The target was DhaM from Lactococcus lactis subsp. lactis, the phosphotransferase subunit of the PTS-dependent dihydroxyacetone kinase.

Target sequence: MTYGIVIVSHSPEIASGLKKLIREVAKNISLTAIGGLENGEIGTSFDRVMNAIEENEADNLLTFFDLGSARMNLDLVSEMTDKELTIFNVPLIEGAYTASALLEAGATFEAIKEQLEKMLIEK

Starting design, a minibinder of 67 residues: SALAEAVEESRRILPILKELFRGVEKLLKSSSDPHARRYLRAARSVLTRGITAEETFIDENGEAADQ

Co-folded model of the target and the binder:
């Protein structure tokens, strides 16, 4: 079983910055991040989210998002990909960072889920 | 030295946090949904505290680390 991290943000700056921040503590994990539209504007697109999921080399993806339409695109992609997606309703920055650090340290998926459950929020 | 390595790490991380902060601020300016705004304000608060902590650490230790 291979596990990876996917970040979906409406903001190019959030996606880029969060990936850089995570790589400071988790340089070996499978990590993809997408933010904004193809033209660099704020938003999400189905095609860009699908590409981020398919480009991630792992088979089981822990996915994190900022706002509702990013969640909608993740739900749609989940129905169309052969990969197993878990979509976490947690703060994007704190959740993705914590999951990535734990994954780099060799924590099990169940241990990661338990930690993320402490962060669940209403989005 | 350990101090020099810690200061160098803070100096790498600080601009990354600022990039994140700019992203959150842009989303706040473009969002009118109250739930989204509450979430984004909380994220901004966390980033502000992190930025302040890194700046303070660099300010207090940067000269010693560079010596």

The site centered on a target helix presenting I14, G17, L18 and L21, a nonpolar surface that continued onto I93. Along its edge ran the polar side chains of E13, S16, K20 and E24. Surrounding target loops supplied H10, S11, G40, I42, D66, L67, P91 and the terminal stretch from I121 to K123. All structures and outcomes described here were computed, and none was measured in an experiment.

The starting design, which served as the first working design, laid its first helix along this site. Binder I16, L17, L20, V24 and L27 covered the nonpolar surface, while R12, E19 and K26 formed salt bridges with target E24, K20 and E13, respectively. From the second helix, binder Y39 reached into the loops.

When the first variant, carrying E19L, L20Q, K26V and S30Y, was modeled, the complex with the target was strongly destabilized. Binder E19 and K26 had held salt bridges, L20 had rested against target I14, G17 and L18, and S30 had grazed target I42. The variant could not be placed reliably, so its contacts were unknown. Putting nonpolar residues on the charged edge and an amide on the nonpolar center plausibly mismatched both, but no single substitution could be blamed.

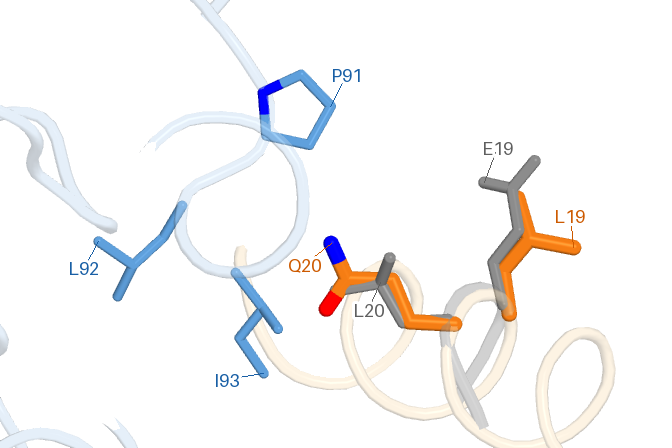
L20Q and E19L near target P91, L92 and I93, with the old binder laid onto the new pose, old side chains in gray, new ones in orange and target residues in blue. These views use one predicted model apiece and draw its polar contacts as dashes; the text counts only contacts that most of the models share.

Introducing E19Q into the binder greatly increased its predicted affinity for the target. The glutamate had lain against target E13 and G17, with a hydrogen bond to S16 and a salt bridge to K20. Glutamine hydrogen-bonded to S16, K20 and the backbone of E13, and binder I13 gained contact with target L21. The neutral amide probably helped because it can donate a hydrogen bond and avoids placing a negative charge beside E13. This variant became the working design.

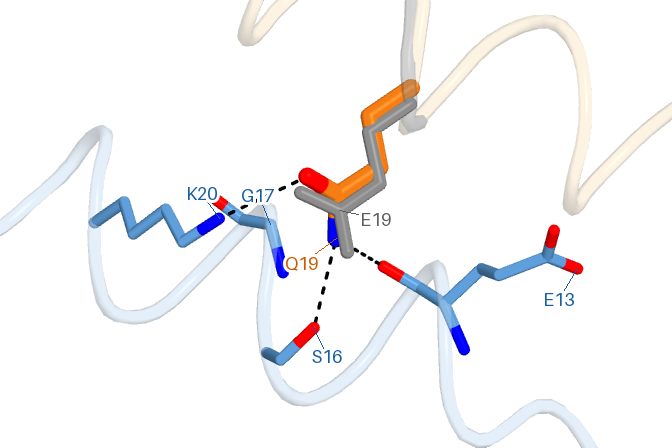
E19Q with target E13, S16, G17 and K20.

The combination of S30A, H35E, Y39E and D59A was evaluated for its effect on binding, and the prediction was strongly unfavorable. Binder H35 had hydrogen-bonded to the backbone of target E122 and leaned on K123, whereas E35 made no lasting contact. Binder Y39 had contacted target D66, L67, P91, I121 and K123. Glutamate there kept P91 and a hydrogen bond to the L92 backbone and paired with K123, but gave up the rest. Positions 30 and 59 made little or no contact in either form. A charge among partly nonpolar loops may have been costly, although Y39E was not tested alone.

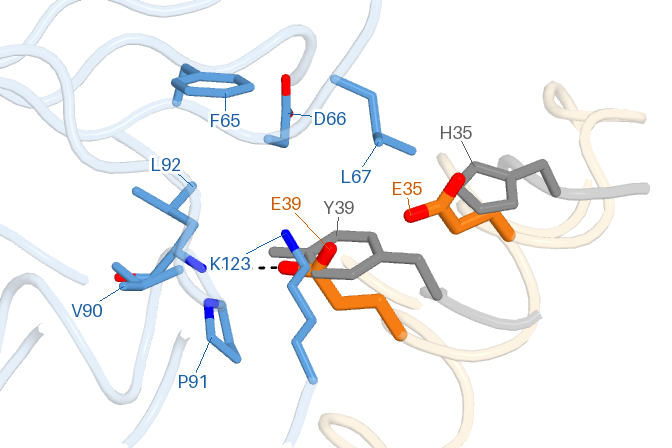
Y39E and H35E with target D66, L67, P91, L92 and K123.

When H35E was modeled alone, the complex was essentially unaffected. The hydrogen bond to target E122 disappeared, and the glutamate only brushed K123. The histidine's contacts therefore seemed dispensable, and H35E by itself did not account for the previous result. The working design kept H35.

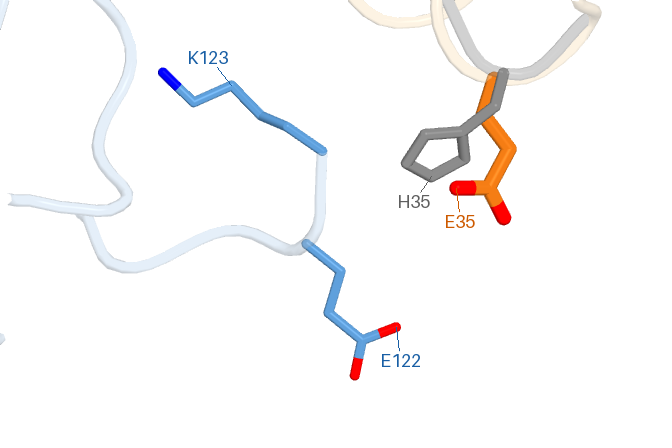
H35E with target E122 and K123.

Introducing L27M, Y39S, V46R and L47V left the binder's predicted affinity about the same. Methionine at 27 retained target H10, S11 and I42 and exchanged I14 for L67. Serine at 39 lost the tyrosine's contacts, and valine at 47 scarcely reached target I93, but arginine at 46 lay against target P91 and formed a salt bridge with E94. Gains may have offset losses, and the tyrosine was evidently replaceable in this setting. None of these substitutions was carried forward.

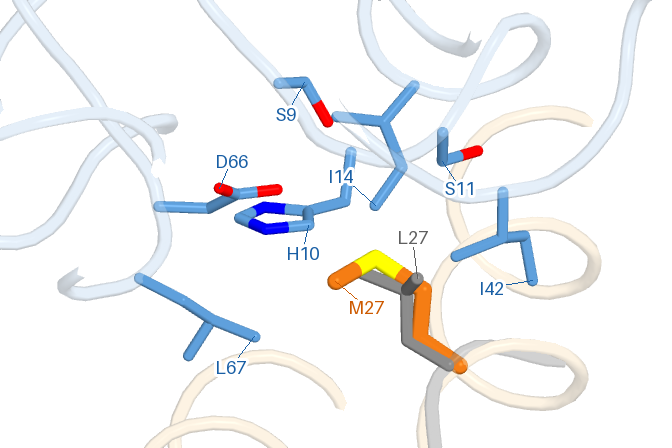
L27M with target H10, S11, I14, I42 and L67.

S32D was evaluated next, and its computed effect on binding was neutral. The position lay in a binder loop, where neither serine nor aspartate held any contact with the target, which probably explained the indifference to charge. The working design stayed as it was.

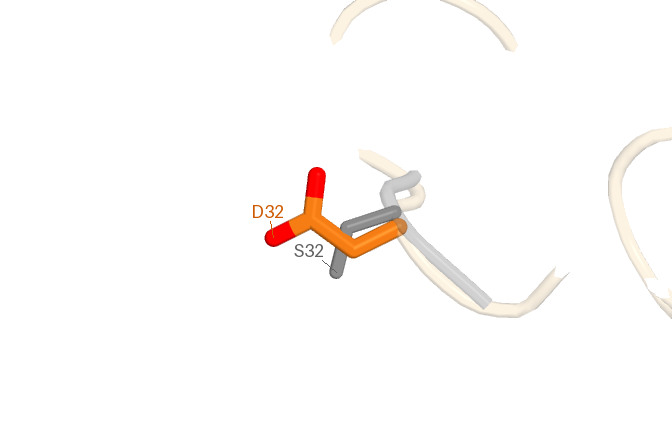
S32D, with no target residue close enough to be drawn.

When L20T was modeled, the complex was strongly destabilized. Binder L20 had sat against target I14, G17, L18 and I93, and with threonine no dependable arrangement of the complex emerged. Threonine is shorter, polar and less suited to a helix, so it likely failed to fill the space over target G17. Leucine was retained.

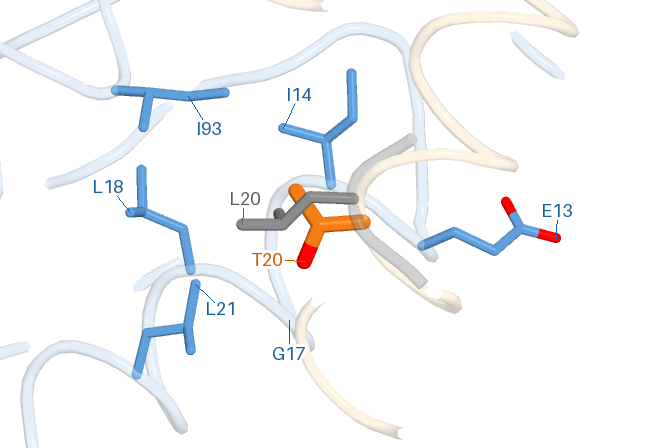
L20T with target I14, G17, L18, L21 and I93.

Introducing I16M together with H35E sharply decreased predicted affinity. Binder I16 had covered target G17, K20 and L21, while methionine shifted away from G17 toward E24. Binder E35 sat near the like charge of target E122, and binder Q19 lost its hydrogen bond to target K20. Because H35E alone had been neutral in the same working design, the result pointed to I16M, either by itself or through the pairing. The compact isoleucine probably fitted closer to the target helix.

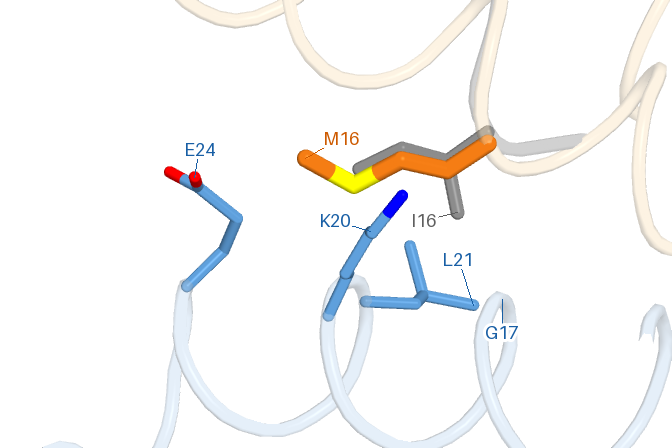
I16M with target G17, K20, L21 and E24.

The pair L20M and K26R was evaluated for its effect on binding, and the prediction was slightly favorable. Methionine at 20 kept target G17, L18 and I93, though not I14. Arginine at 26 preserved the salt bridge with target E13, reached I42 and hydrogen-bonded to the backbone of G40. Its broad guanidinium group may have supplied the gain while methionine kept the center nonpolar, but the two effects were not separated. Both entered the working design.

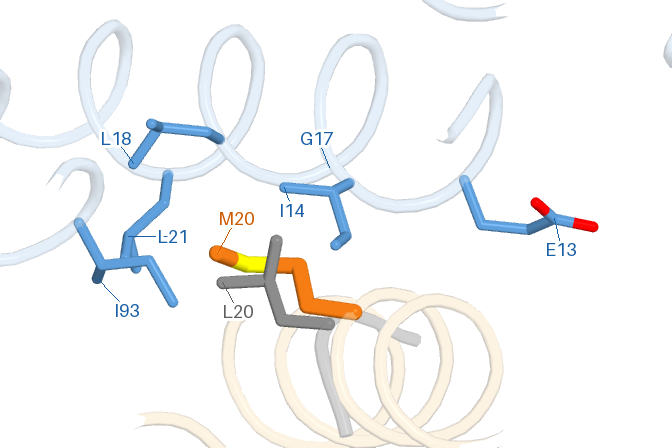
L20M with target I14, G17, L18, L21 and I93.

When E9A, A36D, A42R and D59A were modeled together, the complex was slightly stabilized. Alanine at 9 removed a negative charge close to target E24. Aspartate at 36 made fuller contact with target L67, which binder L40 now also met. Arginine at 42 only skimmed target P91, E94 and I121, and position 59 remained out of contact. Less repulsion and better coverage of L67 were both plausible causes. All four substitutions were carried forward.

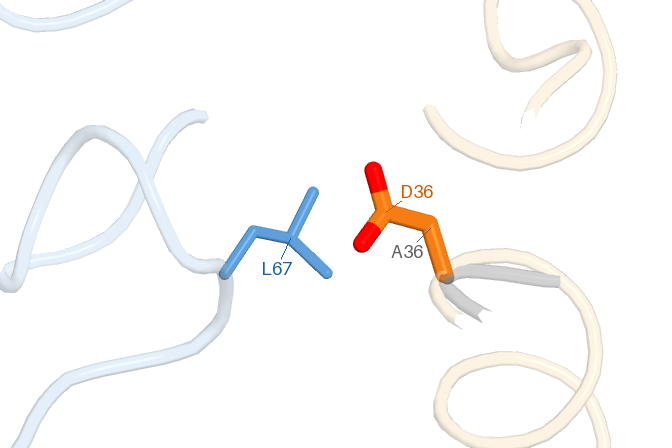
A36D with target L67.

Introducing I13Y, R26K, H35Q and L40D decreased the binder's predicted affinity. Tyrosine at 13 added target E24 to its contact with L21, but the other positions lost ground. Lysine at 26 kept the salt bridge to target E13 without reaching I42 or G40, glutamine at 35 let go of target E122 and K123, and aspartate at 40 hardly met target L67. Binder Y39 also lost target P91 and K123. The decline may have been the sum of these losses.

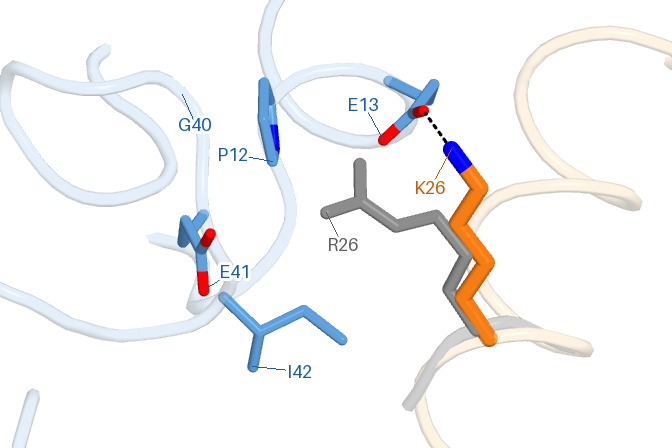
R26K with target P12, E13, G40, E41 and I42.

A variant with M20E, R42S, A43S and T52I was evaluated, and its expected effect on binding was unfavorable. Glutamate at 20 still contacted target G17 and I93 and made a hydrogen bond to the L18 backbone, but it put a carboxylate in nonpolar surroundings. The serines at 42 and 43 gave up only marginal contacts, and position 52 made none in either form. Binder R26 also lost its bond to target G40. Burying the charge was the likeliest cause, though it was not isolated.

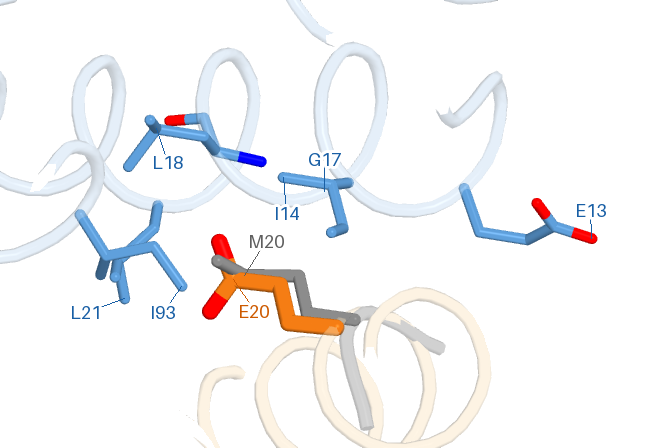
M20E with target I14, G17, L18, L21 and I93.

When G23K was modeled, the complex was strongly destabilized. Binder G23 had faced target S11, E13 and I14 with only faint contact, and the lysine variant had no trustworthy placement on the target. The helices probably approached too closely here to admit a long, charged side chain. Glycine was kept.

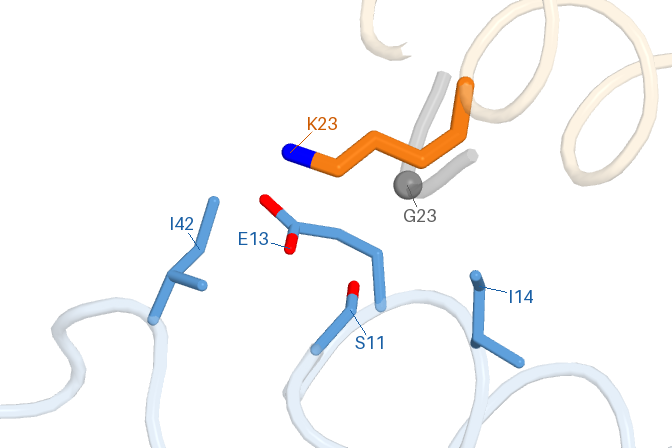
G23K with target S11, E13, I14 and I42.

Introducing Q19H and R26M left predicted affinity roughly unchanged. Histidine at 19 kept contact with target E13 and the hydrogen bond to S16, but lost the bonds to K20 and the E13 backbone. Methionine at 26 lost the salt bridge and the bond to target G40, retaining only a light touch on I42. The contacts did not explain why these losses cost so little. Neither substitution was adopted.

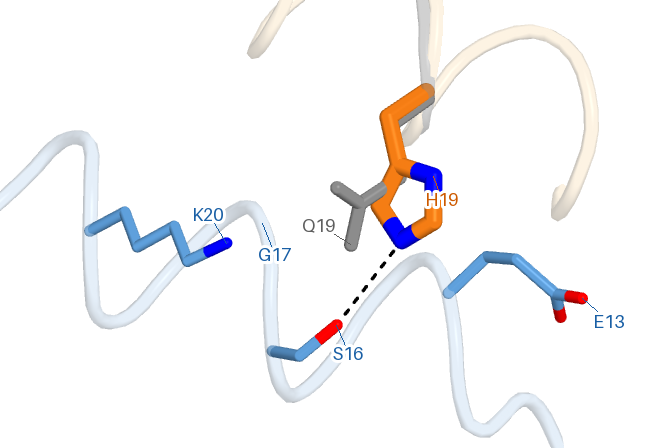
Q19H with target E13, S16, G17 and K20.

The best design of the series was thus the working design carrying E9A, E19Q, L20M, K26R, A36D, A42R and D59A. It ranked far above the start, and its interface was predicted with confidence.

Final sequence: SALAEAVEASRRILPILKQMFRGVERLLKSSSDPHDRRYLRRARSVLTRGITAEETFIAENGEAADQ

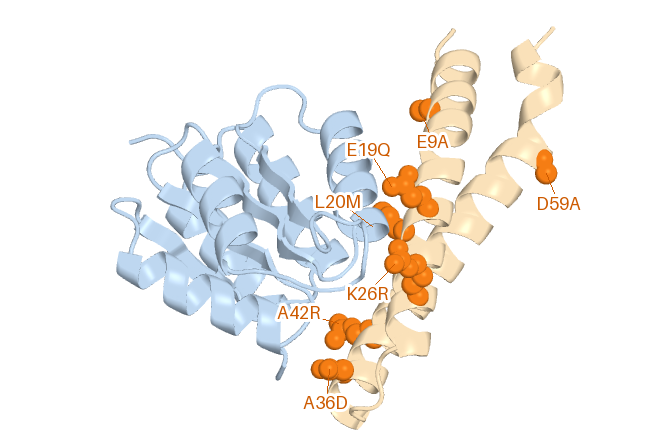
The whole final complex, with the target in pale blue, the binder in pale orange and the side chains that differ from the start as orange spheres.

The predictions favored a binder whose first helix fitted closely over target I14, G17, L18 and L21. That meant isoleucine at binder position 16, leucine or methionine at 20 and glycine at 23, with nonpolar residues at 13, 17, 24 and 27 completing the face. At 19, beside target E13, S16 and K20, they favored a neutral side chain able to donate hydrogen bonds, and glutamine there gave the only large gain. Arginine at 26 made the richest contacts of the residues tried, although its salt bridge did not appear essential.

The second helix seemed more adaptable. Binder D36 and L40 covered target L67, Y39 spanned the loops around target P91, and the contacts of H35 could be spared. The clearest things to avoid, by these predictions, were a short polar residue at 20, a long side chain at 23 and a return to glutamate at 19. Methionine at 16 and acidic residues at 20, 39 or 40 were also suspect, though each was seen only alongside other substitutions.